A minibinder against a lipocalin-like protein from Alistipes

The target, an Alistipes lipocalin-like domain-containing protein (possibly one domain of it): MKKHTTISIALLALLCCACEEKQVGGDWDFHDAYILDGENLIEAHGYTVELPAQQCTVDLQIVSSGIYNQQSIDLDHFGMNLPDAISVTLTKKLEEAEIYDYTVDSWGVVHKDRPRYLQTVSISAKQNAFKLPRIVKFRIWTPGALDSSAADITVRQAGTK

The starting binder, 75 residues long: MKLTLKQFLKNFKNAEKIAKEEGISSDELIDQLIELAKYLDNSKGKGKKVIEILKKNKDDYEEIKKKLKELIKKE

Modelled complex:
Amino acid sequence: MKKHTTISIALLALLCCACEEKQVGGDWDFHDAYILDGENLIEAHGYTVELPAQQCTVDLQIVSSGIYNQQSIDLDHFGMNLPDAISVTLTKKLEEAEIYDYTVDSWGVVHKDRPRYLQTVSISAKQNAFKLPRIVKFRIWTPGALDSSAADITVRQAGTK
Amino acid sequence: MKLTLKQFLKNFKNAEKIAKEEGISSDELIDQLIELAKYLDNSKGKGKKVIEILKKNKDDYEEIKKKLKELIKKE
């Protein structure tokens, strides 16, 4: 994880750049999304999920200060993909997510007064019978939130040898 | 489920990029694209036309893309 200054500066720059097209509410909530891996938090934006060639389903546990309720999959990033080869399901209801009540900023400071939410992103892939890997990107976000709250995740499914 | 020609062209562009990164030969890429073309809707012979384009132009990816775009316009 990078030092505090980088995250803070990037968030401020995104706020300035994003004002035209989004609801910039009077609310400065930043929805930093992390993948929960045991006790570790891994930055979700830019993460690559590695899948085997065989049919599989993988669940990602996402920790964030906001609830994601929108998703899209970028069908224009097919790498030897068929339609419906990869599907993504996001838990949308709060009662199905655990509340995870703390925030750790890029400075290492713990902010226990900020609520965090736990959601599941379920990724299902059909068998990849081609030798080339299948590469697909998807996005999860909250309507009216700043662009900095979105998470772009890449799925890479191995080819069959 | 069956591919459209637009989806096939997108797959081709992405597969070309991935093959370069993974060190997959041009011949192997063309063979994989021929296998992918079998998933096109062939009710009007589109799959056969795409396979013919791939085989005849295997050394010229830009020509393949051009011919695929022309075929898409006829739809």

The site is built mainly from two target loops, D76 to P83 and A129 to P133, with I135 and R156 on strands alongside. The binder meets it with its N-terminal loop, its first two helices and the loop joining them. Residues cited with numbers below 40 are the binder's, and the rest are the target's. All structures here, and the effect of every swap, are computed by a predictive model rather than measured. Each step is made on, and compared with, the best design so far, called the working design.

Step 1. L3M, N11D and Q32N are made together. L3, in the N-terminal loop, lies against the target's L82 and P83, and N11, in helix 1, hydrogen-bonds to the backbone of M80 and N81. Q32, in helix 2, touches F130, K131 and L132 and bonds to the K131 backbone. The predicted annotation for the trio is strongly affinity-reducing. The model cannot place the variant reliably. Both polar anchors are altered at once, which may explain the loss, but no single swap can be blamed.

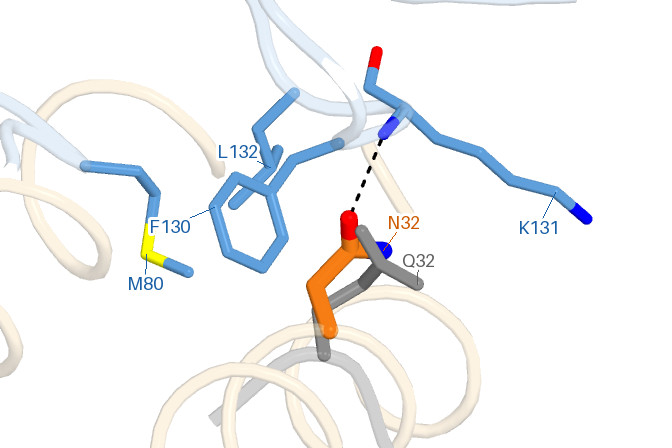
Q32N near the target's M80, F130, K131 and L132, with the old side chain gray, the new one orange and target residues blue. Dashes in these pictures mark polar contacts in a single prediction; the discussion ignores those that don't recur across predictions.

Step 2. A15T enlarges a helix 1 alanine that rests against the target's M80. Per the model, it probably impairs recognition of the target. No dependable pose emerges. Threonine branches close to the backbone and suits helices less well than alanine, so the likely reading is that this position has little room to spare.

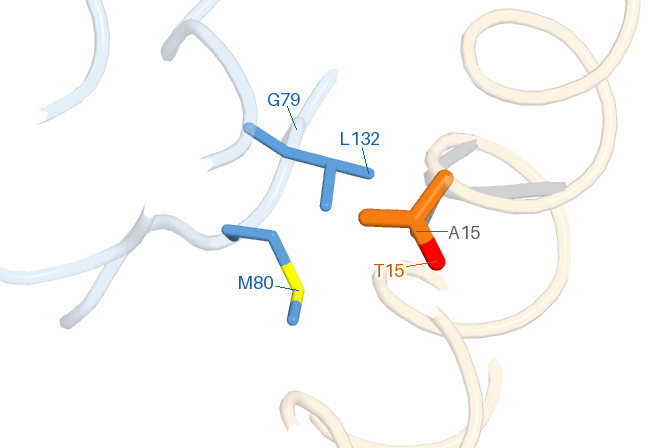
A15T, overlaid on the earlier pose, beside the target's G79, M80 and L132.

Step 3. M1K replaces the first residue, which touches the target's P83, and Q32L replaces the glutamine along F130 to L132. The double variant is predicted to lose affinity, and the starting sequence remains the working design. Its placement is uncertain. Leucine cannot make a side-chain hydrogen bond to the K131 backbone, and lysine brings a charge to a nonpolar contact, so either could be responsible.

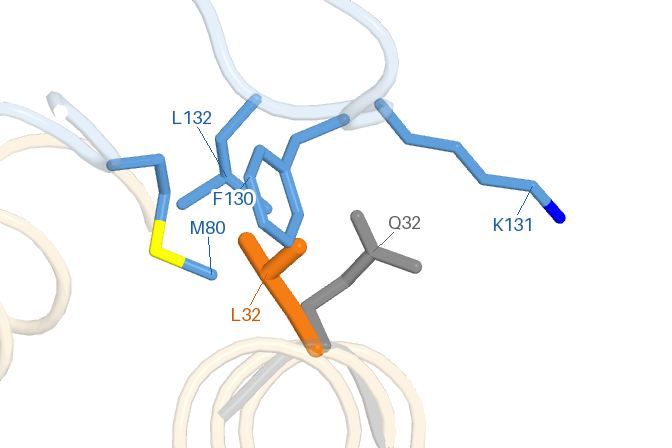
Q32L, overlaid on the earlier pose, with the target's M80, F130, K131 and L132.

Step 4. M1F and Q32D again replace the methionine on the target's P83 and the glutamine bonded to the K131 backbone. If they go ahead, the working design is expected to be outperformed as a binder, so both are carried forward. F1 spreads across N81, L82 and P83, and D32 hydrogen-bonds to the backbone of both K131 and L132. The binder's N11 gains a bond to N81, E35 reaches F130, and D31 takes over the K131 salt bridge from E28, while L3 leaves L82. A broad ring and a carboxylate suited to backbone NH groups are both plausible contributors.

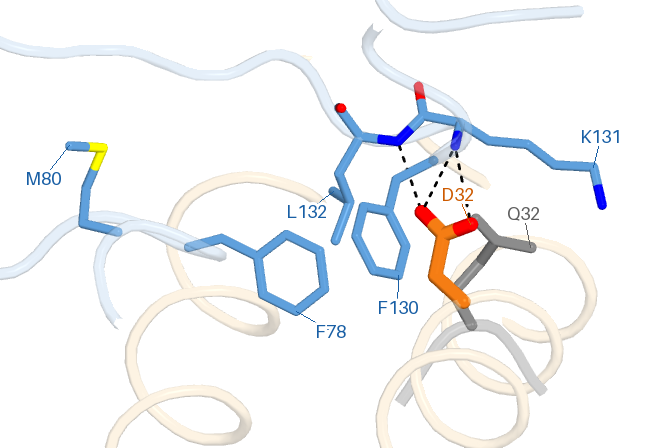
Q32D with the target's F78, M80, F130, K131 and L132.

Step 5. A19R lengthens a helix 1 residue that only grazes the target's L132. Predicted binding affinity turns out essentially unchanged, and the swap is not kept. Arginine likewise just brushes L132, while the binder's I18 loses touch with P133 and D32 rests less on L132. Position 19 seems too peripheral to matter much.

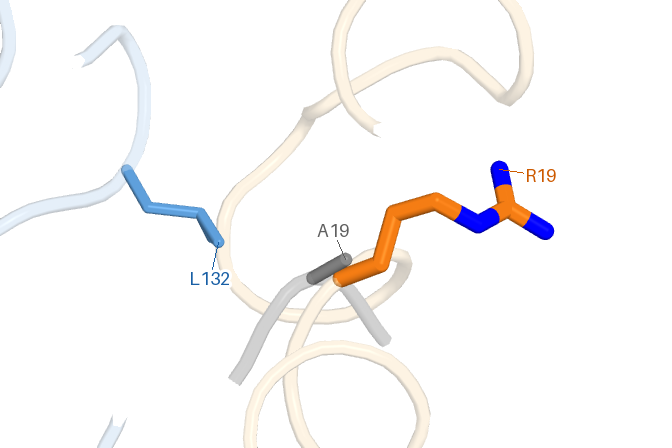
A19R beside the target's L132.

Step 6. F1M removes the ring lying over the target's N81, L82 and P83. E22R reverses the charge of a helix 1 glutamate that touches P133 and forms a salt bridge with R156. The pair's predicted annotation is affinity-reducing. M1 misses L82, the binder's N11 loses its bond to N81, and R22 sits against the like-charged R156. Thinner packing and charge repulsion may both contribute.

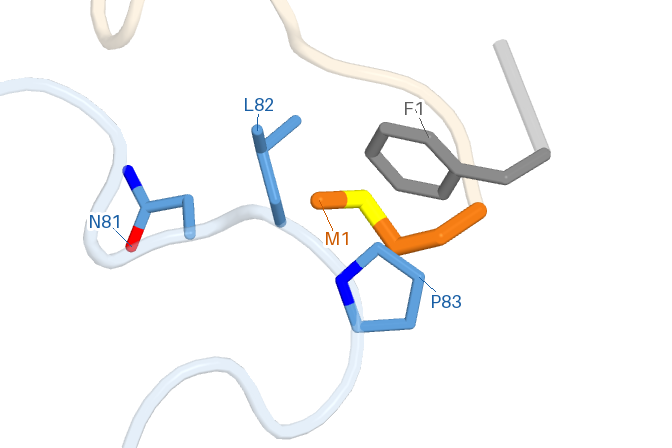
F1M with the target's N81, L82 and P83.

Step 7. F1M, at the contact with the target's N81 to P83, is now combined with N11L and N14D in helix 1. N11 touches F78 and hydrogen-bonds to N81 and the G79 backbone, while N14 lies against D76 and H77. According to the model, the set probably impairs recognition. M1 retains only P83, L11 merely touches G79, and D14 has no lasting contact. The binder's L3 and Q7 leave N81 and K10 loses its salt bridge to D76, though L3 picks up L82 and Y39 picks up P83. Leucine cannot replace the amide's bonds, and D76 may repel the new aspartate, but the effects cannot be separated.

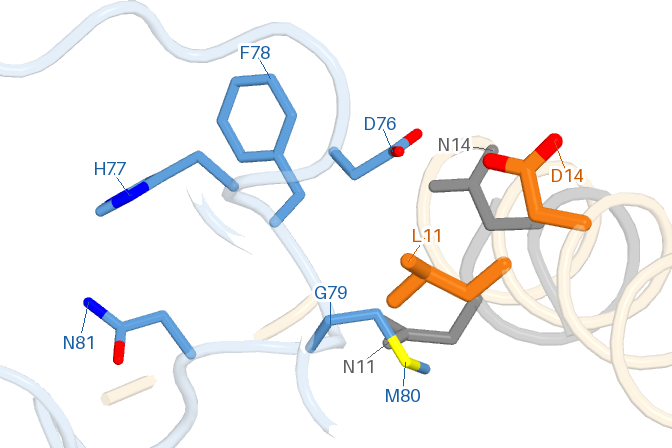
N11L and N14D along the target's loop from D76 to N81.

Step 8. E22W puts a large aromatic in place of the glutamate that touches the target's P133 and pairs with R156. The variant is predicted to keep about the same affinity, and E22 stays. Tryptophan lies against P133, I135 and R156. The added packing apparently offsets the lost salt bridge, so that bridge is not indispensable.

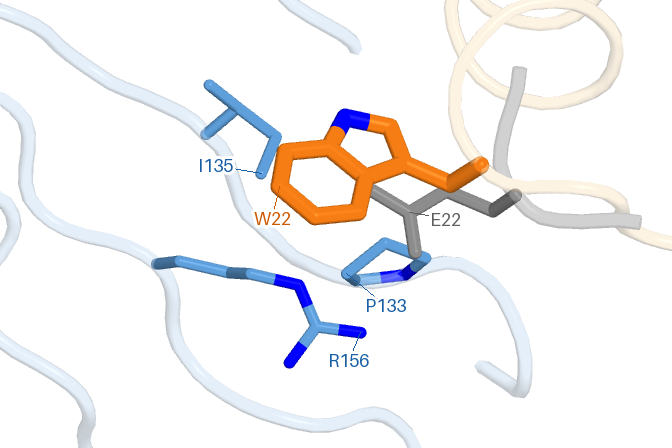
E22W with the target's P133, I135 and R156.

Step 9. N14R replaces the asparagine beside the target's D76 and H77. Should it go ahead, the working design is expected to be roughly matched as a binder, so N14 is retained. Arginine forms a salt bridge with D74, bonds to the D76 backbone and touches D76, H77 and F78. These additions do not account for the level result, although confining a long, flexible side chain may cost as much as it gains.

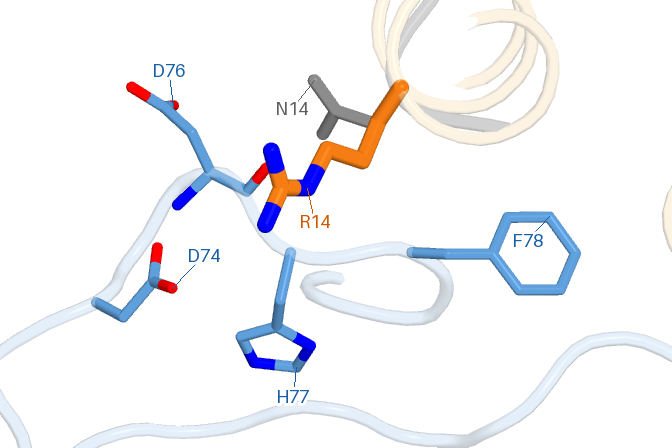
N14R with the target's D74, D76, H77 and F78.

Step 10. K10R exchanges one basic residue for another in helix 1, where the lysine forms a salt bridge with the target's D76. Computed affinity comes out higher, and R10 joins the working design. Arginine preserves the bridge and also lies against M80. Its broad, flat guanidinium group probably lets it pair with the acid while covering neighboring nonpolar surface.

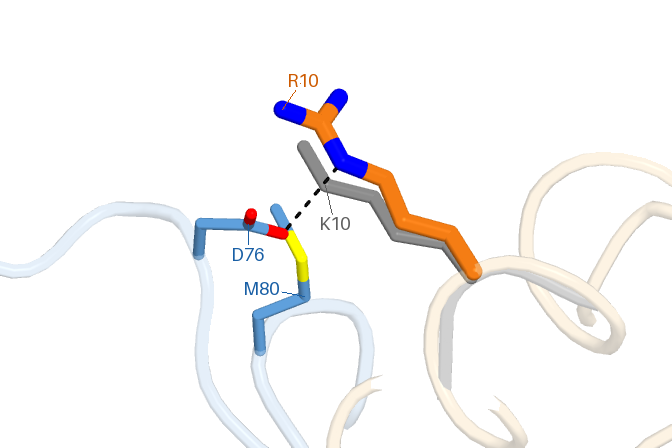
K10R with the target's D76 and M80.

Step 11. N11M, made alone, replaces the asparagine that touches the target's F78 and bonds to G79 and N81. Its predicted annotation is affinity-reducing. Methionine settles against M80 and L82 without hydrogen bonds. The binder's F1, L3 and Q7 all lose N81, although I18 gains I135. The amide therefore seems to hold this loop in register in a way that nonpolar contact cannot.

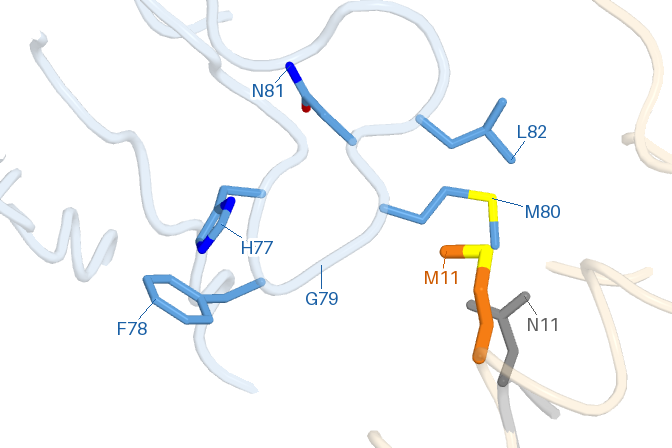
N11M along the target's loop from H77 to L82.

Step 12. A19E alters the alanine at the fringe of the target's L132. In helix 2, E35K and Y39K replace residues touching F130 and L82, respectively. Per the model, the three together probably enhance recognition, and all are carried forward. E19 makes no persistent contact, K35 keeps F130 and adds a hydrogen bond to the A129 backbone, and K39 still reaches L82. The binder's I18, I24 and D31 gain contact with F78, P133 and K131, respectively, while L36 leaves F78. The bond from K35 is an attractive explanation, but it is not tested alone.

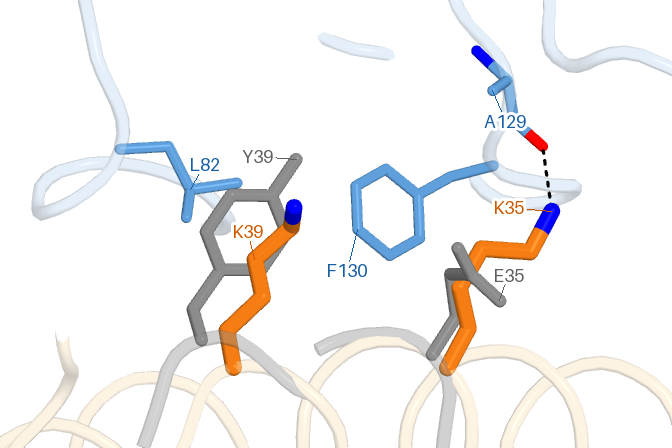
E35K and Y39K with the target's L82, A129 and F130.

Step 13. N14Y, E28D and D32V are introduced together. N14 now hydrogen-bonds to the target's D76 and touches H77 and F78. E28, in helix 2, lies against K131 and pairs with K161, and D32 grips the backbone of K131 and L132. The variant is predicted to lose a great deal of affinity, and the model finds no trustworthy arrangement for it. Valine cannot reproduce the bonds of D32, a likely cost, though the new ring or the shortened acid may also matter.

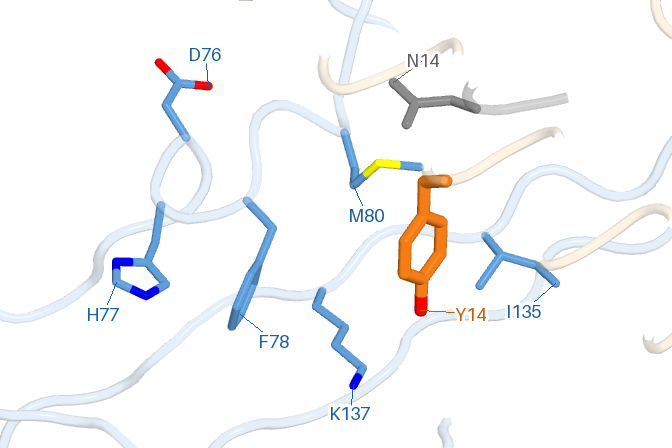
N14Y with the target's D76, H77, F78, M80, I135 and K137.

Step 14. N14Y and D32F place aromatics where the binder hydrogen-bonds to the target's D76 and to the K131 and L132 backbone, leaving E28 alone. If they go ahead, the working design is expected to remain by far the better binder. Again no reliable complex is obtained. A large loss thus does not require E28D, but the tyrosine and the removal of D32 remain confounded.

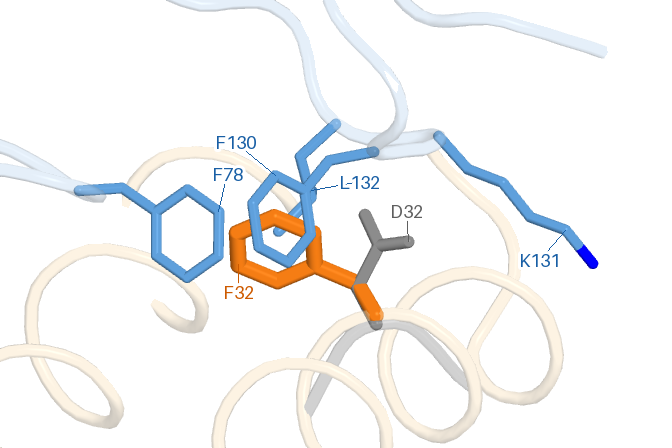
D32F, overlaid on the earlier pose, with the target's F78, F130, K131 and L132.

Step 15. I18L substitutes an isomer for the helix 1 isoleucine nestled among the target's F78, L132 and P133. Predicted affinity turns out much lower. Leucine keeps P133 and reaches I135 but gives up F78 and L132, while the binder's I24 slips off P133 and D31 rests less on K131. Since size and hydrophobicity barely change, shape is the likely cause: isoleucine's branching appears to let it span both target loops.

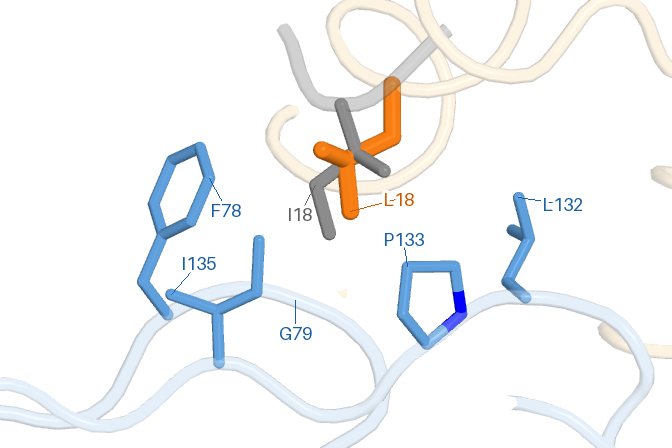
I18L with the target's F78, G79, L132, P133 and I135.

Step 16. A15F, K35Y and L36V come as a set. A15 now rests on the target's F78, K35 bonds to A129 and touches F130, and L36, in helix 2, lies against L82 and F130. The predicted annotation is sharply affinity-reducing, and the binder's position is unresolved. Crowding at 15 would agree with the threonine result, but losing the lysine and shortening the leucine could hurt too.

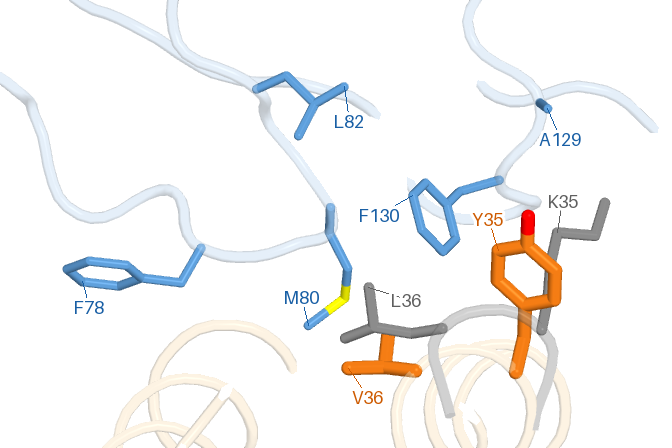
L36V and K35Y with the target's F78, M80, L82, A129 and F130.

Step 17. A15N alone replaces the methyl group facing the target's F78 with a polar side chain. In the model, it probably impairs recognition severely. N15 touches L132 instead of F78. The binder's N11 also loses F78, and F1 and Q7 lose N81, while I18 gains I135. Every larger residue tried at 15 appears in a poorer design, suggesting that alanine allows helix 1 its close approach.

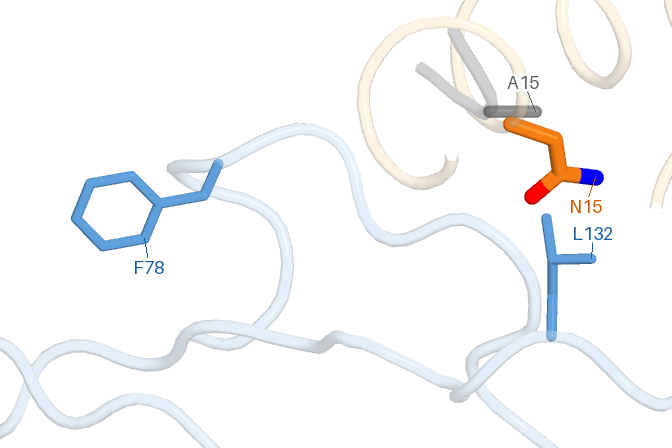
A15N with the target's F78 and L132.

Step 18. F1K, N11H and E28A replace the ring on the target's N81 and L82, the amide bonded to G79 and N81, and the acid paired with K161. The variant is predicted to lose affinity and is set aside. K1 finds no stable partner, H11 keeps F78 and the G79 bond but not the N81 bond, and A28 touches K131 without any salt bridge. The binder's Q7 leaves N81 and L36 leaves L82, as D32 and L36 gain F78. Weaker anchoring around N81 is a plausible cause, though no swap is isolated.

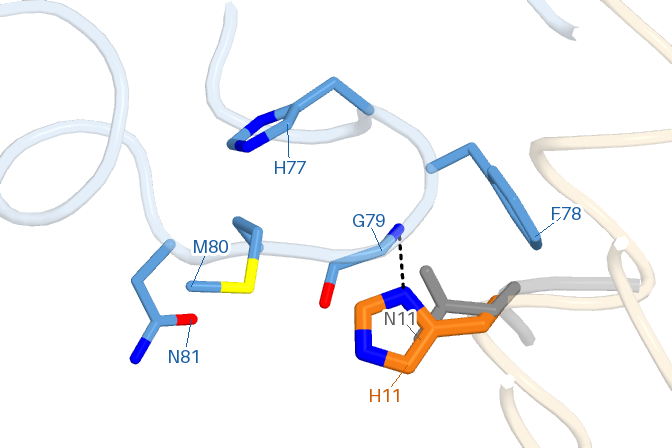
N11H along the target's loop from H77 to N81.

The best design overall is the one from step 12, carrying M1F, K10R, A19E, Q32D, E35K and Y39K. It is predicted to bind far better than the start, with a confidently modelled interface.

Its sequence: FKLTLKQFLRNFKNAEKIEKEEGISSDELIDDLIKLAKKLDNSKGKGKKVIEILKKNKDDYEEIKKKLKELIKKE

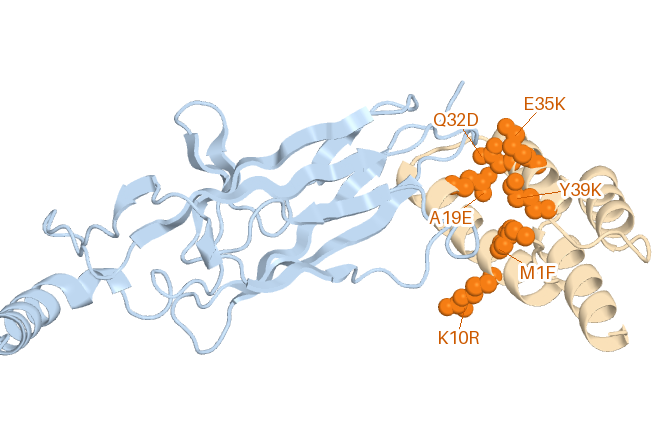
The whole final complex, with the target pale blue, the binder pale orange and side chains that differ from the start as orange spheres.

The predictions favor a binder that fits closely across both target loops. The clearest evidence, from single swaps, lies in helix 1. It supports arginine at 10 against the target's D76 and M80, asparagine at 11 bonding to G79 and N81, a small alanine at 15 against F78, and isoleucine at 18 spanning F78, L132 and P133.

Combined swaps give less certain support to phenylalanine at 1 over N81 and L82, aspartate at 32 on the K131 and L132 backbone, and lysines at 35 and 39 beside A129 and L82. The binder's L36 covers L82 and F130, and its E28 and D31 pair with K161 and K131. There is some latitude at the edges, where arginine at 14 or 19 and tryptophan at 22 make little predicted difference.

The model argues against enlarging position 15, reshaping I18 even to leucine, and trading the hydrogen bonds of N11 for nonpolar contact. More tentatively, it disfavors hydrophobic residues at 32, lysine at 1, tyrosine at 14, and like charges facing the target's D76 or R156.